The binder covered a mixed surface on a GNAT family N-acetyltransferase from Catenulispora, where helices, strands and loops brought hydrophobic side chains together with acidic and basic ones. Every structure and outcome here was computed, and none was measured.

The target sequence: MDPHSAATESIVSLTPSELVGLREELIAVAAEAFSAPPWNEGPDDAAGLVDGMLGKVERRDFTAVAAFDDGRLAGFAYGHTGSTTAGLHPGPLAPAEAFEVIELAVATAYQGRGIGRMLHNALIAHAPSPRMLLTHHEAPARGAYARWGWTEVASVTTLSGHERVLMQKA

We began with this minibinder of 67 residues: MISLLFELVKFVIKQLAKLAKKPDPETEKKLKEKAKEIRKIAAEISKENPDLSDDEVVEKLMKKLKA

Structure prediction before any mutation:
Amino acid sequence: MDPHSAATESIVSLTPSELVGLREELIAVAAEAFSAPPWNEGPDDAAGLVDGMLGKVERRDFTAVAAFDDGRLAGFAYGHTGSTTAGLHPGPLAPAEAFEVIELAVATAYQGRGIGRMLHNALIAHAPSPRMLLTHHEAPARGAYARWGWTEVASVTTLSGHERVLMQKA
Amino acid sequence: MISLLFELVKFVIKQLAKLAKKPDPETEKKLKEKAKEIRKIAAEISKENPDLSDDEVVEKLMKKLKA
Repeated sequence: MDPHSAATESIVSLTPSELVGLREELIAVAAEAFSAPPWNEGPDDAAGLVDGMLGKVERRDFTAVAAFDDGRLAGFAYGHTGSTTAGLHPGPLAPAEAFEVIELAVATAYQGRGIGRMLHNALIAHAPSPRMLLTHHEAPARGAYARWGWTEVASVTTLSGHERVLMQKA
Repeated sequence: MISLLFELVKFVIKQLAKLAKKPDPETEKKLKEKAKEIRKIAAEISKENPDLSDDEVVEKLMKKLKA
């Protein structure tokens, strides 16, 4: 067995101060995770994504978790409670708010080793119900979230005109 | 998974870039610098207003950019 699973078992919660201190590492992970299809994000996009996360640290129930392999950042995830994703829910049973899983990223070298699931589980352990997320219909993560107990609610169009899959988890 | 705020801010930046009529290198550099400033302003608004939805943050961003 490749020892990668034992070496990456260090999942930790990060404070806002620790996130600031890891800015460059977080950008590198985001750049790797989102540069490939379907996201096709460039390096400036990764910096914007991480700075956007730093702009959300005061949101209700903000939680960030990270996976480290021998001191190297292998991946991260964060979320917070809000109304944005719930507002996209098309049905009459839409909640007013949900814990929104905003980002879940694993560096390319660490993908396929279960780290995404570990980050997800650590993040969800702190999350109040209900939880919601948006993913791309072509993203491999869509299938992963379904296997982890998320239910597809609808395809939705964001204000920017992007089609996304809205998923929820009780 | 990509933040709706990030996607909305990217959309705003792309709409502003479409207003550029002459894509010379100096104009392109200025647009990249403007995009970085727009992202910074959006993050500051979001941090200062933790109860606002992403749509409301973008609305405040647009008001600042029009001023």

It had no reliably predicted position on the target. Each step mutated the baseline, meaning the best binder so far.

## Step 1: M1G

For M1G, predicted affinity was higher than at the start. The binder now settled into place, and the backbone of its G1 hydrogen-bonded to target Y145. Glycine has no side chain, which probably let the chain's tip fit where methionine was too bulky. This became the baseline.

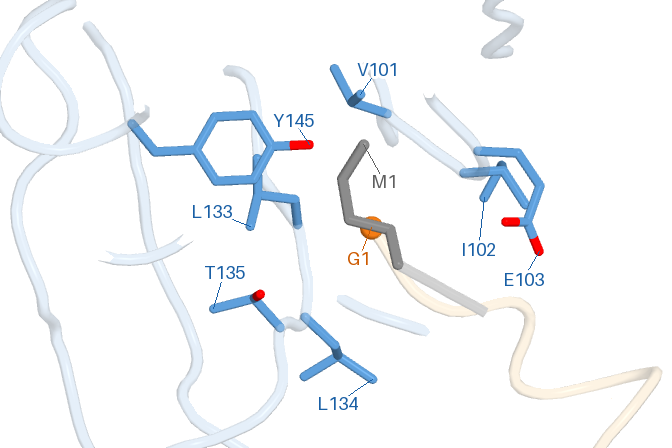
M1G near target I102, L134 and Y145, with the old side chain in gray, the new in orange and target residues in blue. In every panel, a dashed line is a polar contact in that particular model; a bond that most other predictions lack is treated as absent in the text.

## Step 2: E7V

E7V sent predicted binding sharply downward. The glutamate, in the binder's first helix, had made a hydrogen bond to target H162 and a salt bridge with target R164. Valine could offer neither, which may explain why the model could no longer place the binder. We kept E7.

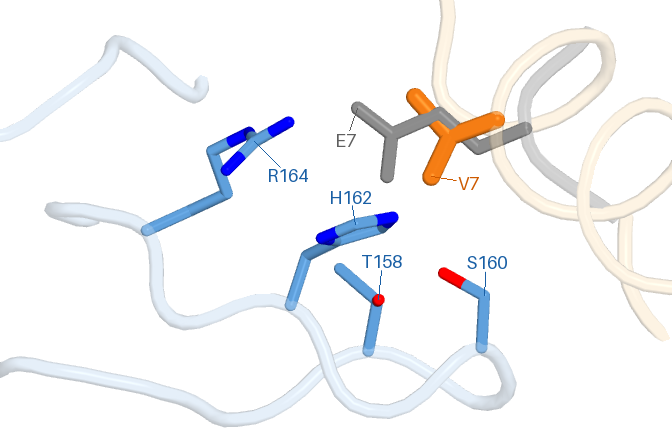
E7V with target S160, H162 and R164.

## Step 3: S46N

Given S46N, modelled binding dropped steeply. This serine in the second helix had nestled against target G55, hydrogen-bonding to its backbone and to target R59. With asparagine, no dependable complex emerged; perhaps the longer side chain did not fit so close to the target's backbone. Serine stayed.

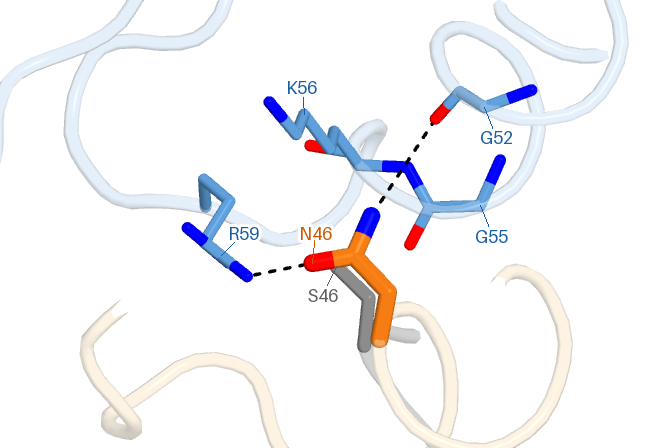
S46N with target G55, K56 and R59.

## Step 4: P50T

The P50T variant had higher predicted affinity than the baseline, and we carried it forward. Both residues, in a binder loop, rested against target E58 and R59, so the change lay around them. The backbones of binder S46 and N49 gained hydrogen bonds to R59, while binder D54 lost its salt bridge there. Binder I2 shifted from target R164 to H136, and binder S3 lost a hydrogen bond to target K56. Removing proline's ring plausibly let the loop adjust around R59.

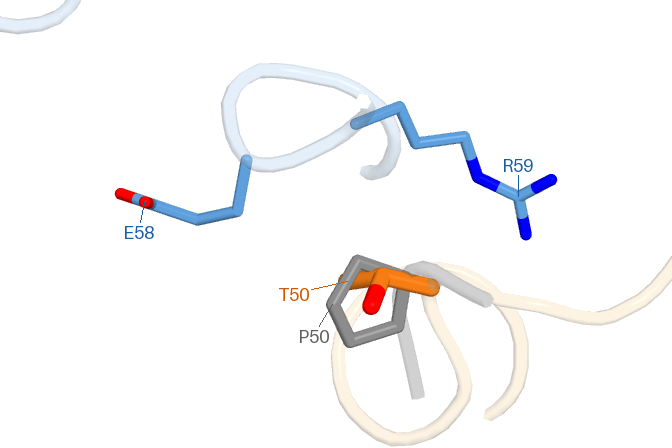
P50T with target E58 and R59.

## Step 5: L4I and K10N

With L4I and K10N, both in the first helix, the predicted direction was downward. Isoleucine kept leucine's contacts with target T84, L134 and T158. But lysine's salt bridges to target E41 and D45 gave way to an asparagine that only grazed D45, and binder S53 left target T84. Lost charge pairing was a likely cause, though neither mutation was tested alone. Neither was kept.

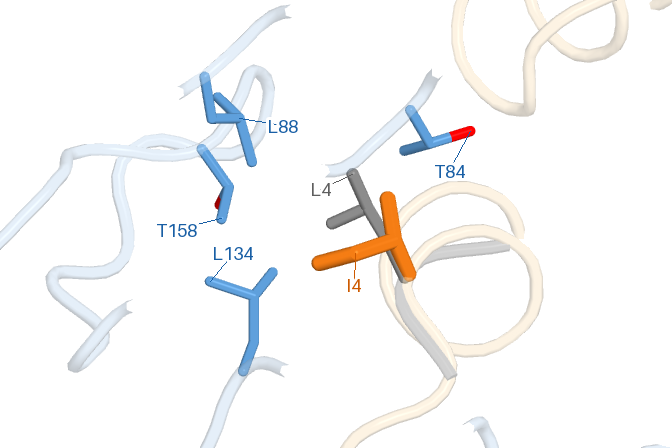
L4I with target T84, L88, L134 and T158.

## Step 6: G1M and S46D

Binding was predicted to fall a long way under G1M and S46D. The baseline's bonds from G1 to target Y145, and from S46 to target G55 and R59, gave way to an uncertain placement. Methionine had already fared worse than glycine, so aspartate's share could not be judged. The baseline held.

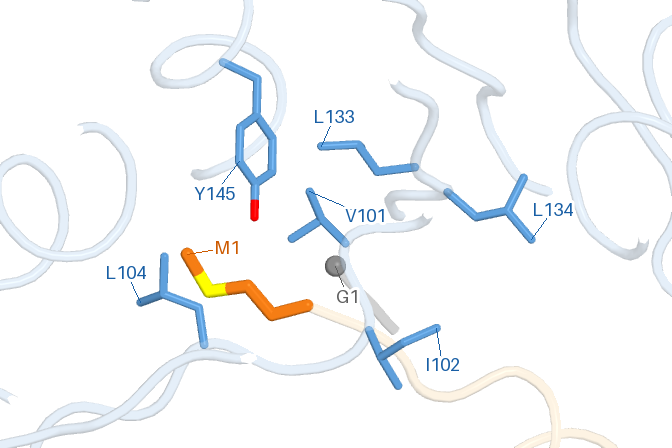
G1M with target I102, L104, L134 and Y145.

## Step 7: F11M

For F11M, computed affinity was lower than the baseline's. Both side chains lay against target S160 from the first helix, while binder I2 slipped from target H136 back to R164. The contacts explained little, although a flat ring may cover that spot better than a flexible chain. We dropped the mutation.

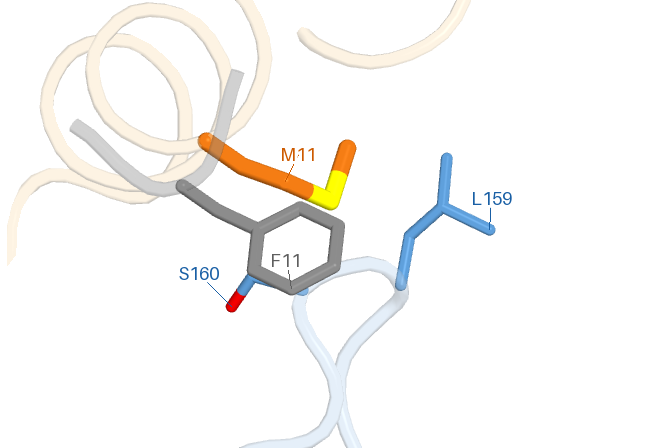
F11M with target L159 and S160.

## Step 8: S3L, S53H and D54Y

The trend for S3L, S53H and D54Y was steeply downward in predicted binding. In the binder's loops, S3 had bonded through its backbone to target E103, and S53 had touched target T84. Binder D54, in the third helix, had held T84 too and formed a salt bridge with target K56. The variant had no convincing docking, perhaps through added bulk or lost charge, and was set aside.

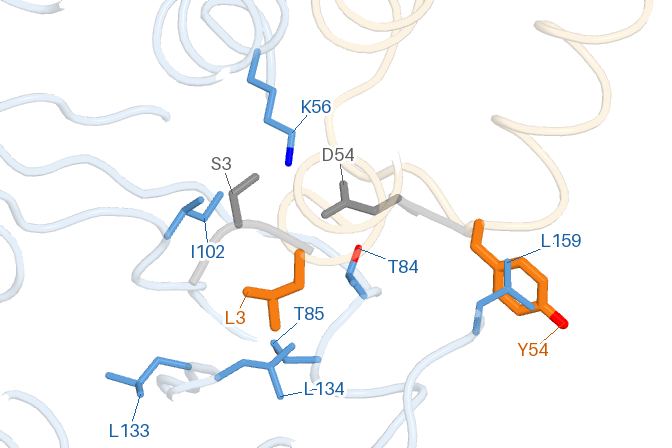
S3L and D54Y, laid onto the earlier design's pose, with target K56, T84 and I102.

## Step 9: I2A, T50I and L52E

Given I2A, T50I and L52E, all in loops, expected binding dropped heavily. Binder I2 had lain against target W39, L134, T135 and H136, with backbone bonds to I102 and L134. Binder T50 had touched target E58 and R59, and the backbone of binder L52 had bonded to R59. The model lost the binder's position. Alanine would fill little of isoleucine's space, but this step could not apportion blame. We kept none of them.

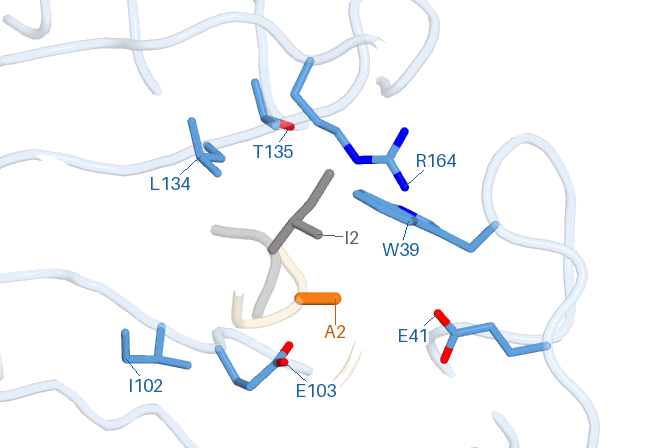
I2A with target W39, I102, L134 and T135.

## Step 10: L4Y and F11W

The variant with L4Y and F11W had higher predicted affinity and became the baseline. Tyrosine preserved leucine's contacts, reached target L88 and hydrogen-bonded to the backbone of target L159. Tryptophan stayed against target S160. Binder G1 gained a backbone bond to target L104, and binder D55 met L159. Binder I2 gained target F34 but lost its hold on I102 and L134. A ring with a polar tip seemed to suit the hydrophobic patch at position 4, though the credit belonged to the pair.

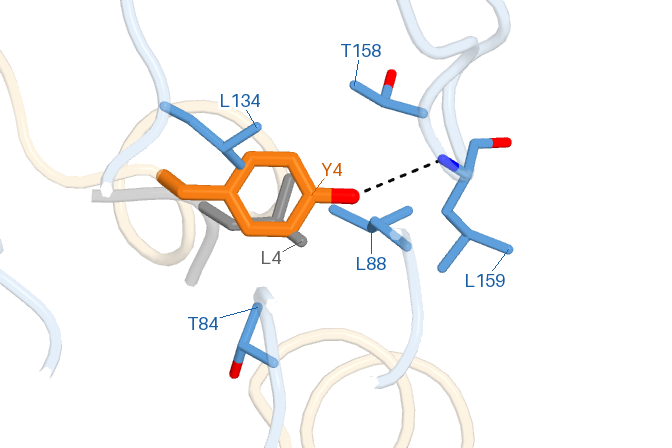
L4Y with target T84, L88, L134, T158 and L159.

## Step 11: T50I

T50I alone pointed predicted binding far downward. Isoleucine still touched target R59 but lost target E58, and the new contacts of binder G1 with target L104 and binder D55 with target L159 disappeared. This charged patch apparently preferred threonine's small, polar side chain, so we retained it.

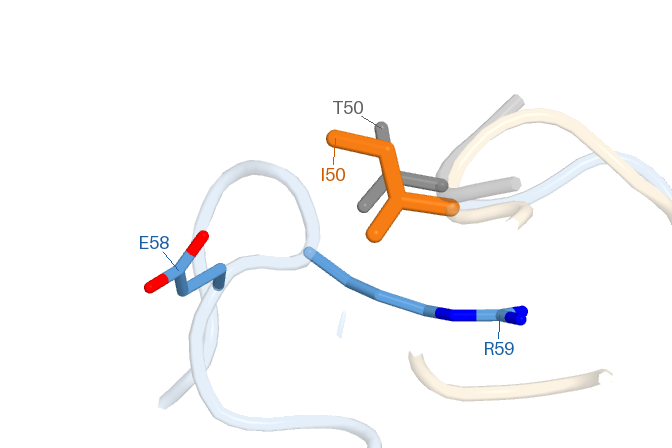
T50I with target E58 and R59.

## Step 12: F6M, I41M and S53T

With F6M, I41M and S53T, modelled binding rose, and all three were carried forward. In the first helix, methionine kept phenylalanine's contacts with target G48 and L49 and traded D45 for G52. Binder K10 gained a salt bridge to target D45, possibly because the ring had left, and binder R39 reached target D44. Threonine at 53 added target S83 to T84. Binder position 41, in the second helix, made no lasting contact before or after. The individual contributions remained unknown.

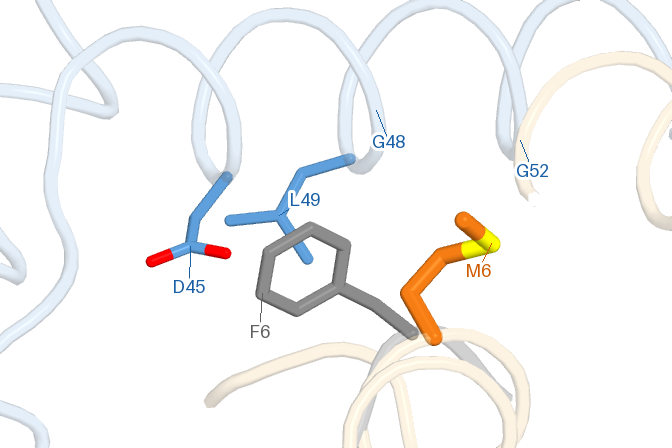
F6M with target D45, G48, L49 and G52.

## Step 13: E44K

For E44K, predicted affinity was similar to the baseline's. Neither residue at this second-helix position engaged the target consistently, which probably explained why reversing the charge mattered so little. The baseline was unchanged.

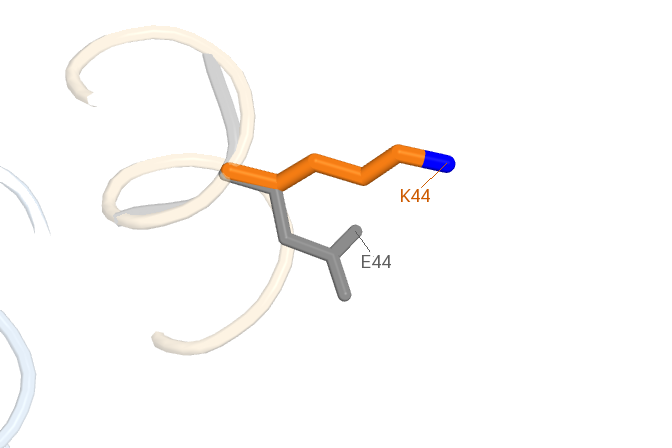
E44K, with no target residue close enough to be drawn.

## Step 14: A67Q

A67Q moved predicted binding in no clear direction. At the binder's C-terminus, neither alanine nor the longer, polar glutamine found a stable partner on the target. We left alanine in place.

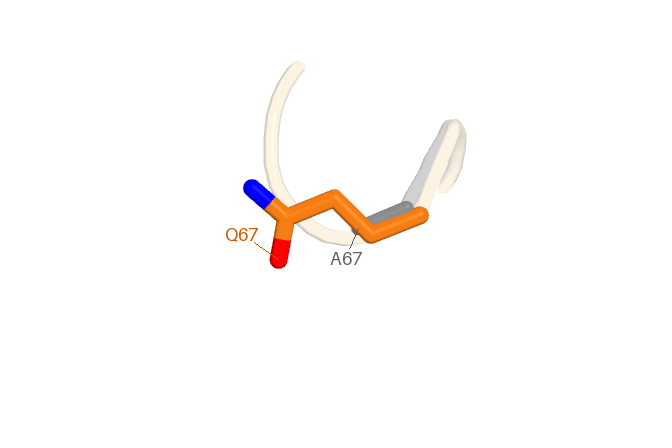
A67Q, with no target residue near enough to show.

## Step 15: I2V, Y4F and V58T

Given I2V, Y4F and V58T, computed binding dropped sharply, leaving no trustworthy complex. Valine shortened the side chain that had met target F34, W39, E41 and L49. Phenylalanine lacked the hydroxyl that could bond to the backbone of target L159, and threonine put a polar group where the third helix had leaned on L159. Any of these might have mattered, and none was kept.

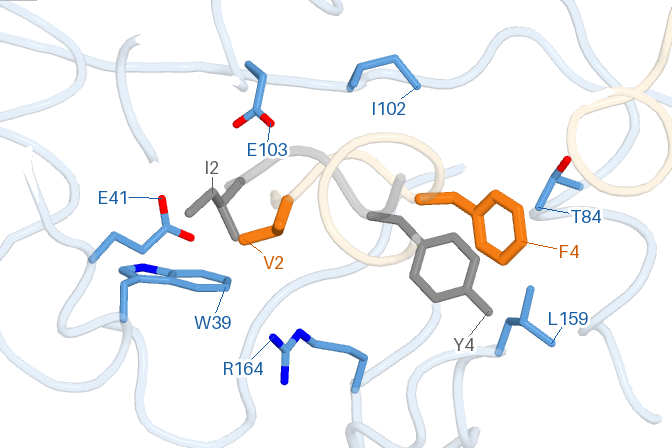
I2V and Y4F with target W39, E41, T84 and L159.

## Step 16: V57E

The V57E variant had far lower predicted affinity and was discarded. Valine, in the third helix, had only brushed target R59, yet with glutamate the binder could not be placed reliably. That slight contact did not explain the loss; a charge here may have disturbed the binder's own fold.

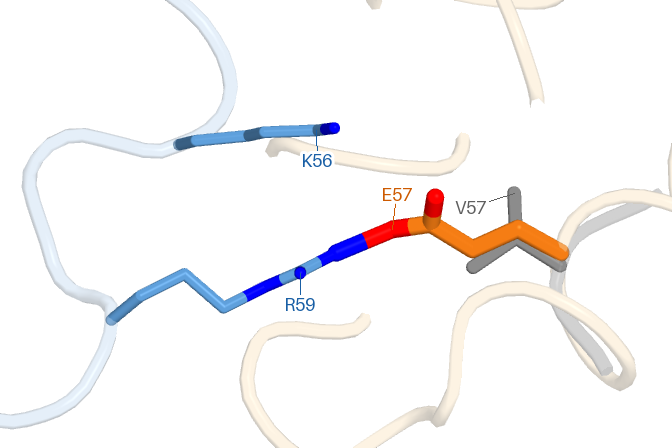
V57E with target K56 and R59.

## What the target wanted

The best design came from step 12 and carried M1G, L4Y, F6M, F11W, I41M, P50T and S53T. Its predicted binding was far better than at the start, with a confidently modelled interface.

Its sequence: GISYLMELVKWVIKQLAKLAKKPDPETEKKLKEKAKEIRKMAAEISKENTDLTDDEVVEKLMKKLKA

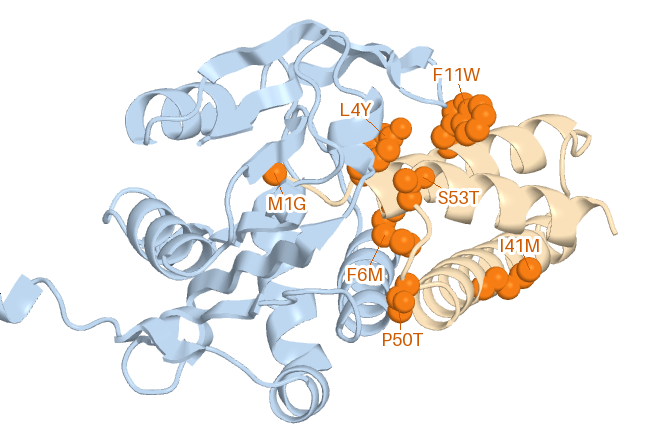
The final complex, with the target in pale blue, the binder in pale orange and side chains that differ from the start as orange spheres.

At the binder's tip, the predictions favored glycine at 1, bonding to target L104 and Y145, and the best design kept isoleucine at 2 against target F34 and W39. Along the first helix they favored an acid at 7 for target R164 and an aromatic ring at 11 over target S160. Tyrosine at 4, methionine at 6 and lysine at 10, facing target E41 and D45, belonged to the preferred combination, though none was tested alone.

Around target R59, the predictions favored small polar side chains, serine at 46 and threonine at 50, with the binder's backbone supplying further hydrogen bonds. Binder T53 and D54 covered target T84, with D54 also pairing with target K56. Binder positions 44 and 67 tolerated the changes tried. The predictions argued against bulk at 1, losing the acid at 7, a longer side chain at 46, isoleucine at 50 and an acid at 57.